User: The target is the plasmid stabilization system protein ParE from Pedobacter: MQVIWAPEAEETFDAIYMHILNNWGTQSAASFIRKTKKLLRSVSLMPHMFPETKFPNIRKAVIVPQSSLFYEVHQEHIGLLFFWDNRQEPLL

The starting binder is an antibody Fv: VH: EVQLQQSGPELVKPGASVKVSCKASGYTFTTHRIYWVKQSHGKSLEWIGYIYALWDYISYNQKFKGKATLTVDKSSSTAFMHLNSLTSEDSAVYYCARNRTNRLIRFDYWGQGTSVTVSS VL: DIVLTQSPASLAVSLGQRATISCKASQSLSLSGYNRLNWYQQKPGQPPKLLIYAASNRASAIPARFSGSGSGTDFTLNIHPVQEEDAATYYCQQTLYYPLTFGGGTKLEIK

Here is the predicted structure of the unmutated complex.
Amino acid sequence: MQVIWAPEAEETFDAIYMHILNNWGTQSAASFIRKTKKLLRSVSLMPHMFPETKFPNIRKAVIVPQSSLFYEVHQEHIGLLFFWDNRQEPLL
Amino acid sequence: EVQLQQSGPELVKPGASVKVSCKASGYTFTTHRIYWVKQSHGKSLEWIGYIYALWDYISYNQKFKGKATLTVDKSSSTAFMHLNSLTSEDSAVYYCARNRTNRLIRFDYWGQGTSVTVSS
Amino acid sequence: DIVLTQSPASLAVSLGQRATISCKASQSLSLSGYNRLNWYQQKPGQPPKLLIYAASNRASAIPARFSGSGSGTDFTLNIHPVQEEDAATYYCQQTLYYPLTFGGGTKLEIK
Repeated sequence: MQVIWAPEAEETFDAIYMHILNNWGTQSAASFIRKTKKLLRSVSLMPHMFPETKFPNIRKAVIVPQSSLFYEVHQEHIGLLFFWDNRQEPLL
Repeated sequence: EVQLQQSGPELVKPGASVKVSCKASGYTFTTHRIYWVKQSHGKSLEWIGYIYALWDYISYNQKFKGKATLTVDKSSSTAFMHLNSLTSEDSAVYYCARNRTNRLIRFDYWGQGTSVTVSS
Repeated sequence: DIVLTQSPASLAVSLGQRATISCKASQSLSLSGYNRLNWYQQKPGQPPKLLIYAASNRASAIPARFSGSGSGTDFTLNIHPVQEEDAATYYCQQTLYYPLTFGGGTKLEIK
């Protein structure tokens, strides 16, 4: 199933990626990319494997303990809505 | 300093193809999306698509699917847009632009533009 | 697709006066506390230049005489006081949904 990025998903991904890169270096940033790509492959193959949130049709997939992906499943594609970094200090 | 340098103007006949280049310098090329924008004479700007080398991902405006093909050469930090089967409606100035990597998409740097003129 | 309607199509303003340019969106551009509308200036033979992002934030090195306001569907670019170098065409852009879209442009001339 095709994966399509909304602008907010791009913005929030970029913010998390750049934060990791700037604070933890290129190896940590590359690791985040690999884990995210692996997760998106799983979502593409099994769109309903991750639990729905309290909002219908919005699902949450945990990438790493500190970061999650929120997405919707449509008839012919998966829409990425946004990435979430739940760190409160000093990453926020 | 960030720069986006585009290839020179093209004067071509209907039915031909053209490949526009956009060479980036002054930043880490793969971490920013390169957007392509069309501006026809007397008309506004139209978003064509973007390419994101870090993710090996391309997004197209549906209007330009089949007309434009976006590629990159990471080793030369260059993005390309190939336009096929040109008609007079494809005559325009084409821009590449970089989005800012922070939140809120905005095009902070633009190439100088490439004029494509399709004439018989 | 989100349609952006700019008005007026052109205007002429005396030096030192106020230029007011409107951009109306076919649907709300508000998301996550931000209105996702940008303003660009374009002079003949040049690429567009970012002026304002997220409706009201001036881009780097943009003079304070440029200000943006509005929310939801109605947005305004104000230039006050107008200078000779402000003669240009101005475009709004939405970044809420793909395809990204631009307004039709407003040409500002200096009397």

Where do they meet?

Advisor: Mainly along a target helix carrying P7, E8, E10, E11, F13, D14 and Y17, and on a neighbouring, largely hydrophobic patch that includes W5, I33, K37 and L40. Binder residues are marked heavy or light and numbered sequentially along each chain; unmarked residues are the target's. All structures and outcomes here are computed predictions about the interface, not measurements.

User: In the first trial, the starting design is the running best. Light Y98 rests against P7 and E10 and hydrogen-bonds to E10. Is the interaction likely to be reinforced by light Y98F?

Advisor: No, it is predicted to be undermined, and the variant has no reliable modelled pose. Phenylalanine keeps the ring but lacks the hydroxyl, so the hydrogen bond to E10 probably matters.

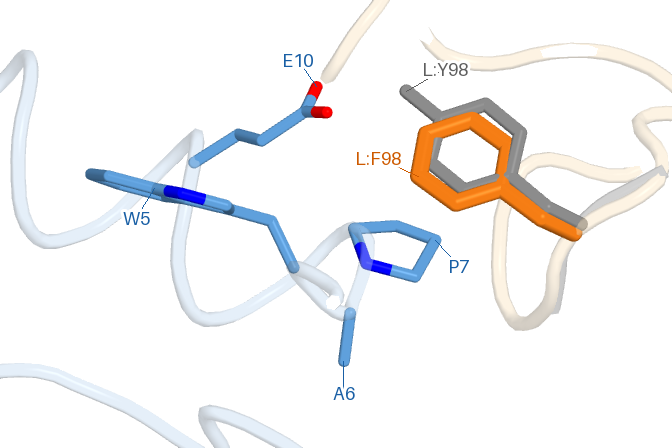
Light Y98F near target P7 and E10, with the old side chain gray, the new one orange and target residues blue. Here and below, any dashes link polar atoms that lie close in one sampled model; only those that persist from model to model count as bonds in the text.

User: Heavy T31 lies against Y17. What is the net effect on binding of heavy T31Y?

Advisor: No net effect is predicted. The tyrosine contacts L21 instead, while heavy I105 stops packing against E11. One contact seems to be traded for another, and the threonine stays.

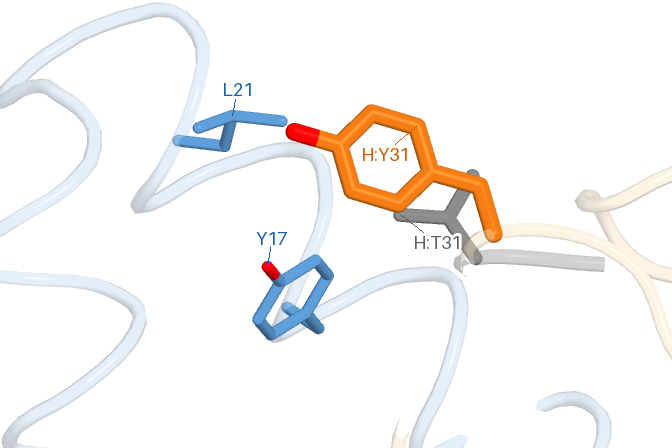
Heavy T31Y with target Y17 and L21.

User: Heavy R33 leans on E10 and forms a salt bridge with D14. Tell me whether heavy R33K affects binding.

Advisor: It seems to: predicted binding weakens sharply, and no dependable pose emerges. Lysine keeps the charge, so the site probably needs arginine's reach and its flat guanidinium group, which can donate several hydrogen bonds.

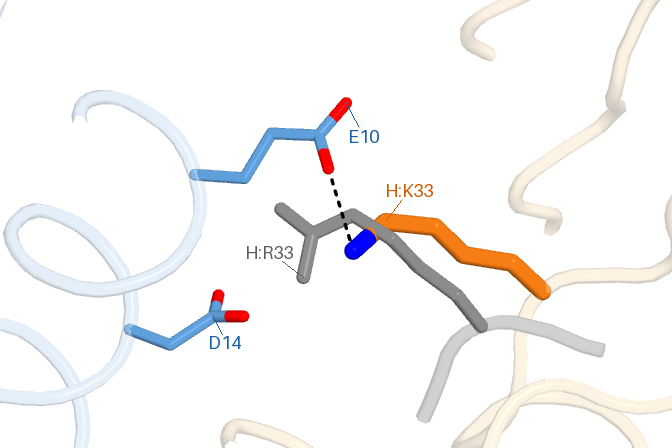
Heavy R33K with target E10 and D14.

User: Heavy L104, in CDR-H3, only grazes E11. Is heavy L104I likely to reinforce the interaction?

Advisor: Yes, the prediction is a stronger interaction, and this becomes the running best. The isoleucine packs against L91, near the target's C-terminus, and their backbones share a hydrogen bond. Branching close to the backbone may hold the loop in a more favorable shape.

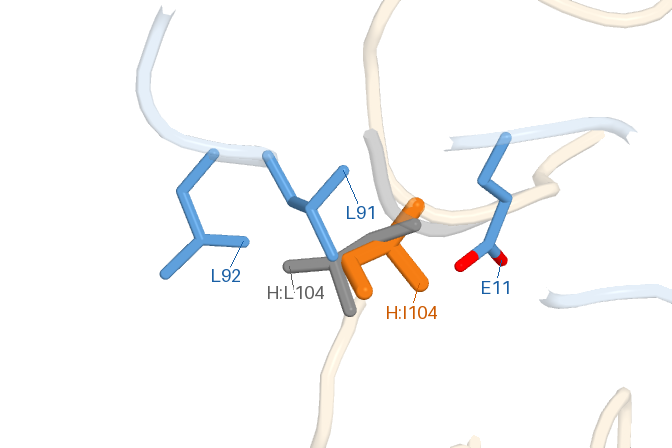
Heavy L104I with target E11, L91 and L92.

User: Heavy W55 covers W5, F13, I33, T36, K37 and L40. Heavy R103 lies against L92 and hydrogen-bonds to its backbone. What is the net effect of heavy W55Q + heavy R103Y?

Advisor: A large net loss in predicted binding, with no trustworthy pose. Glutamine puts a polar amide on a greasy patch, and tyrosine removes a positive charge near an acidic surface. Either could be responsible, and neither is kept.

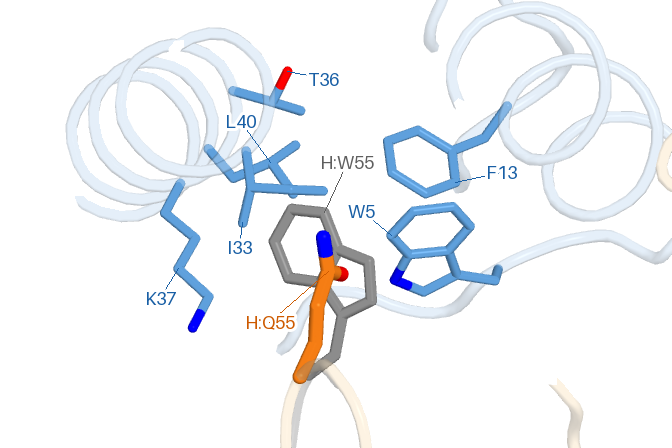
Heavy W55Q, laid onto the earlier design's pose, with target W5, F13, I33 and K37.

User: Heavy R103 still contacts L92, and light L96 just brushes P7. Does heavy R103L + light L96Q affect binding?

Advisor: It seems to: modelled binding is much weaker, and the placement on the target is uncertain. Since light L96 contributes so little contact, losing the arginine is the likelier cause, though the pair does not isolate it.

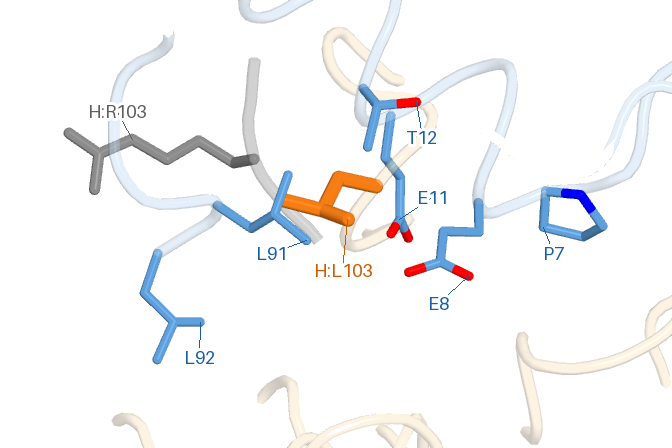
Heavy R103L, laid onto the earlier design's pose, with target E8, E11, L91 and L92.

User: Light A54 has only a glancing contact with L92, as light L96 does with P7. Is light A54P + light L96P likely to reinforce the interaction?

Advisor: No, it is predicted to stay about as it is, so the running best stands. Light P54 makes no consistent contact, and light P96 still skims P7. These positions are probably peripheral enough to tolerate even proline.

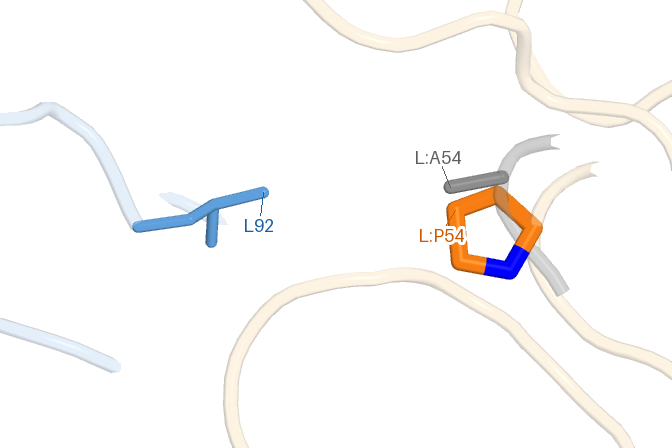
Light A54P with target L92.

User: Heavy N102 sits against D14, A15 and M18, and light S32 hydrogen-bonds to E8. What is the net effect of heavy N102Q + light S32N?

Advisor: Essentially none is predicted, and the pair is not carried forward. Light N32 preserves the bond to E8, heavy Q102 hardly reaches E11, and heavy I104 gains a backbone hydrogen bond to E11. The asparagine's packing at heavy 102 may be dispensable, or the new bond may offset its loss.

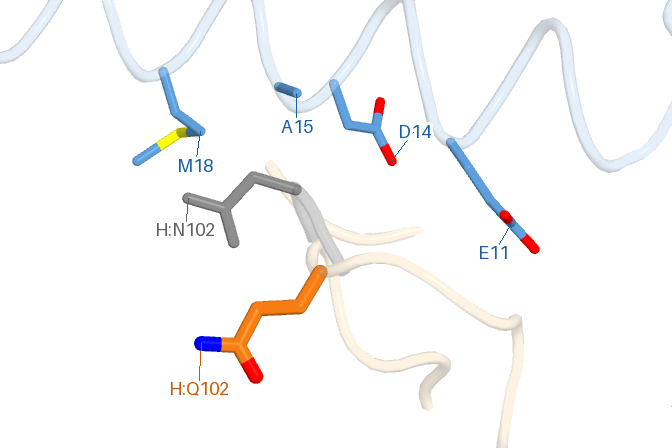
Heavy N102Q with target E11, D14, A15 and M18.

User: Heavy W55 still spans the patch from W5 to L40, and heavy N102 still meets D14, A15 and M18. Tell me whether heavy W55L + heavy N102S affects binding.

Advisor: It seems to: predicted binding improves, and both replacements enter the running best. The leucine keeps W5, F13, I33 and K37 but gives up T36 and L40, while the serine has no lasting contact. Nearby, heavy Y52 now packs against F13, heavy D56 forms a salt bridge with K37, and heavy Y57 hydrogen-bonds to the V3 backbone. A smaller hydrophobic side chain may let CDR-H2 settle closer, although the serine could share the credit.

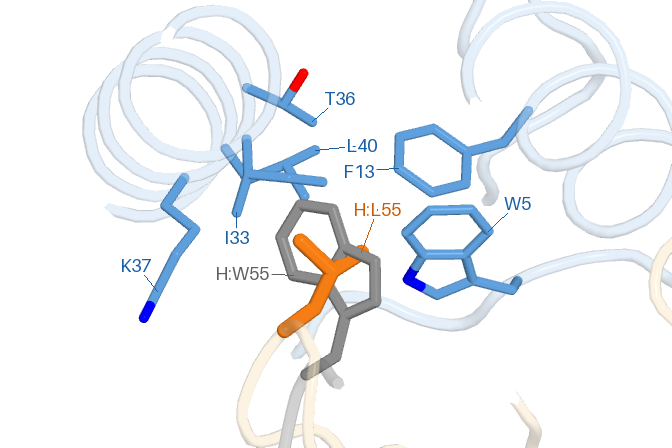
Heavy W55L with target W5, F13, I33, T36, K37 and L40.

User: Heavy Y50 presses on E10 and hydrogen-bonds to it, while heavy I104 now only grazes E11. Is heavy Y50N + heavy I104L likely to reinforce the interaction?

Advisor: No, the prediction has it undermined, and the running best holds. Heavy N50 scarcely reaches E10, and heavy L104 remains marginal at E11. Heavy R33 gains a salt bridge with E10, but heavy R103 loses one with E11. Asparagine is probably too short to stand in for tyrosine, and undoing the earlier isoleucine gain may also cost something.

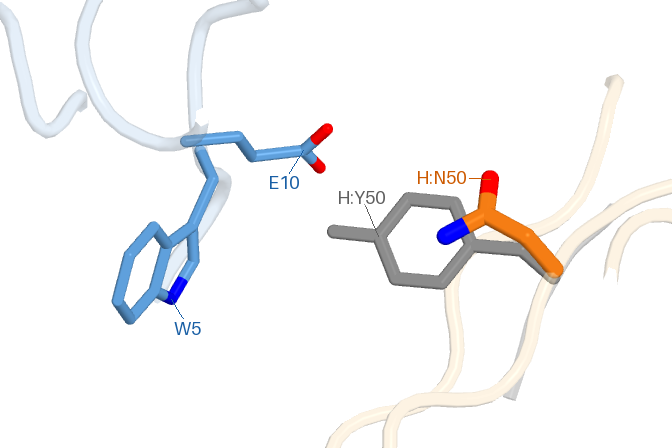
Heavy Y50N with target W5 and E10.

User: Heavy I105 packs against P7 and E11, with a backbone hydrogen bond to E11, and light L31 rests on E8. What is the net effect of heavy I105N + light L31Q?

Advisor: A net gain in predicted binding, making this the running best. Heavy N105 keeps the backbone bond without the packing, light Q31 still lies against E8, and heavy T101 picks up contact with D14. Polar amides plausibly suit these glutamates better than hydrocarbon side chains do, but the two contributions cannot be separated.

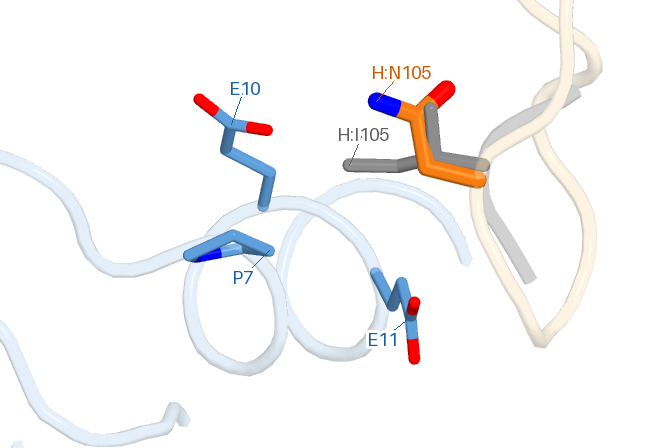
Heavy I105N with target P7, E10 and E11.

User: Heavy Y35 is at the fringe of E10, and heavy R103 now lies against E11. Does heavy Y35N + heavy R103L affect binding?

Advisor: It seems to: computed binding weakens greatly, so both are dropped. Heavy N35 has no stable contact, and heavy L103 only brushes E11. Removing a positive charge beside that glutamate is a plausible cause, though heavy Y35 may also support the surrounding loops.

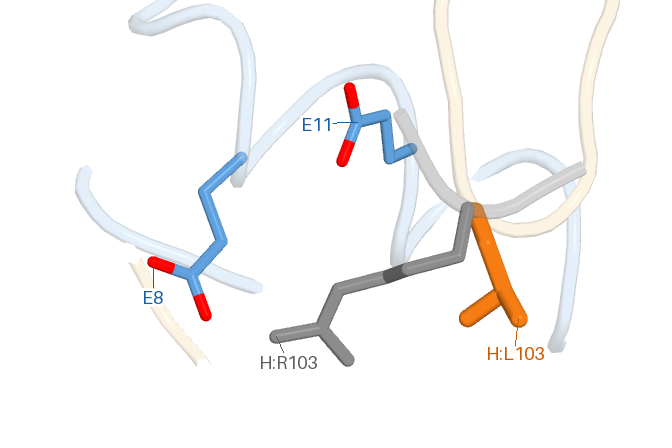
Heavy R103L with target E8 and E11.

User: Heavy Y50 still hydrogen-bonds to E10. Heavy Y57 packs against W5 and bonds to the V3 backbone. Is heavy Y50H + heavy Y57W likely to reinforce the interaction?

Advisor: No, it is expected to remain much the same, and the running best is unchanged. Histidine keeps the bond to E10, while tryptophan trades the V3 bond for packing against V3, W5 and L40. Heavy R33 adds a salt bridge with E10 and light Y98 reaches A6, but heavy T101 leaves D14. The gains and losses appear to balance.

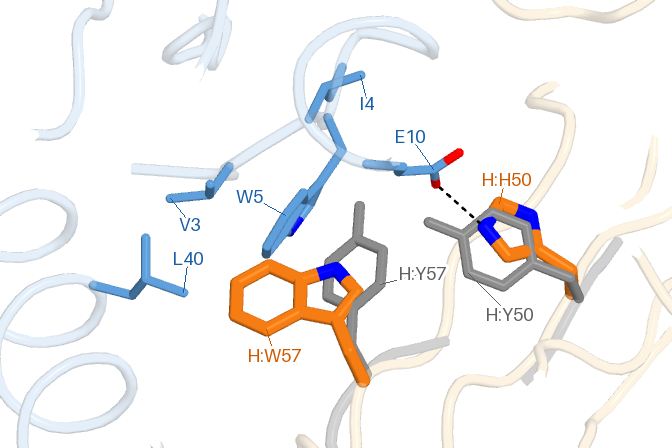
Heavy Y50H + heavy Y57W with target V3, W5, E10 and L40.

User: Heavy L55 contacts W5, F13, I33 and K37, and heavy R103 rests on E11. What is the net effect of heavy L55W + heavy R103K?

Advisor: A net loss in predicted binding, so neither is kept. Tryptophan regains T36 and L40 but loses I33, and lysine only skims E11 and L91. Heavy L54 gains contact with F13, yet the heavy D56 salt bridge with K37 and the heavy Y57 bond to V3 disappear. Those arrived with the leucine, which suggests the larger ring displaces its neighbours, though the lysine may contribute to the loss.

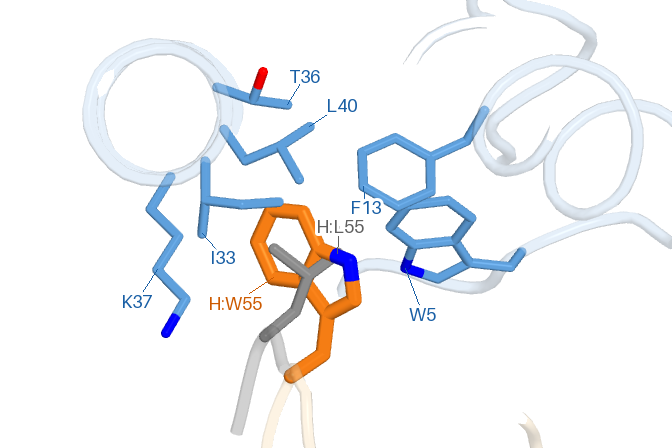
Heavy L55W with target W5, F13, I33, T36, K37 and L40.

User: Heavy L55 sits on that same patch, and light R36 forms salt bridges with E8 and E11. Tell me whether heavy L55W + light R36Y affects binding.

Advisor: It seems to: predicted binding falls steeply, and no credible pose is found. Earlier designs accommodate tryptophan at heavy 55, so suspicion falls mainly on the lost salt bridges, although light R36Y is never tried alone.

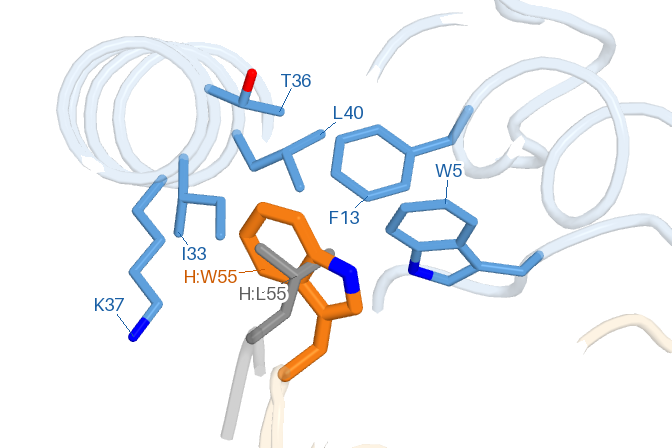
Heavy L55W with target W5, F13, I33, T36, K37 and L40.

User: Which design is best overall?

Advisor: The one carrying heavy W55L + heavy N102S + heavy L104I + heavy I105N + light L31Q. It is predicted to bind far better than the start, with a confidently modelled interface.

Its sequence is: VH: EVQLQQSGPELVKPGASVKVSCKASGYTFTTHRIYWVKQSHGKSLEWIGYIYALLDYISYNQKFKGKATLTVDKSSSTAFMHLNSLTSEDSAVYYCARNRTSRINRFDYWGQGTSVTVSS VL: DIVLTQSPASLAVSLGQRATISCKASQSLSQSGYNRLNWYQQKPGQPPKLLIYAASNRASAIPARFSGSGSGTDFTLNIHPVQEEDAATYYCQQTLYYPLTFGGGTKLEIK

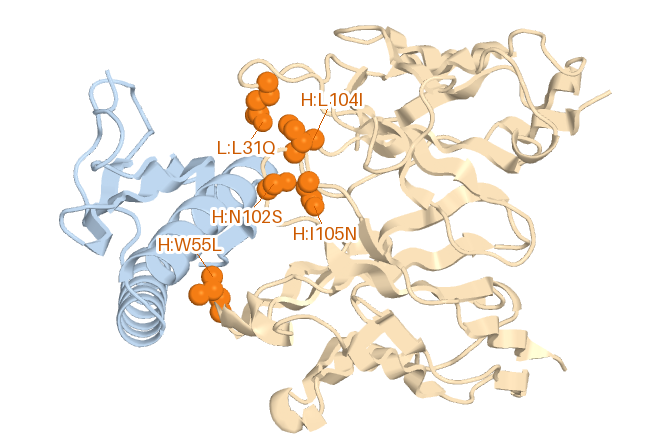
The whole final complex, with the target pale blue, the binder pale orange and side chains that differ from the start as orange spheres.

User: What does this target want from a binder?

Advisor: The predictions favor arginines and hydrogen-bond donors along the acidic helix: heavy R33 at D14, light R36 at E8 and E11, heavy R103 at E11, and light Y98 and heavy Y50 at E10. Histidine appears workable at heavy 50. Polar side chains at heavy 105 and light 31 are favored as a pair, as is isoleucine over leucine at heavy 104, with the backbones of heavy 104 and 105 bonding to E11.

On the W5, F13 and I33 patch, they favor a medium-sized hydrophobic residue at heavy 55, seen alongside serine at heavy 102. That seems to leave room for heavy Y52 at F13, heavy D56 at K37 and an aromatic heavy 57 at W5.

They disfavor lysine at heavy 33 and losing the light Y98 hydroxyl. Paired replacements also caution against giving up heavy R103 or light R36, shortening heavy 50 to asparagine, or making heavy 55 polar or bulky.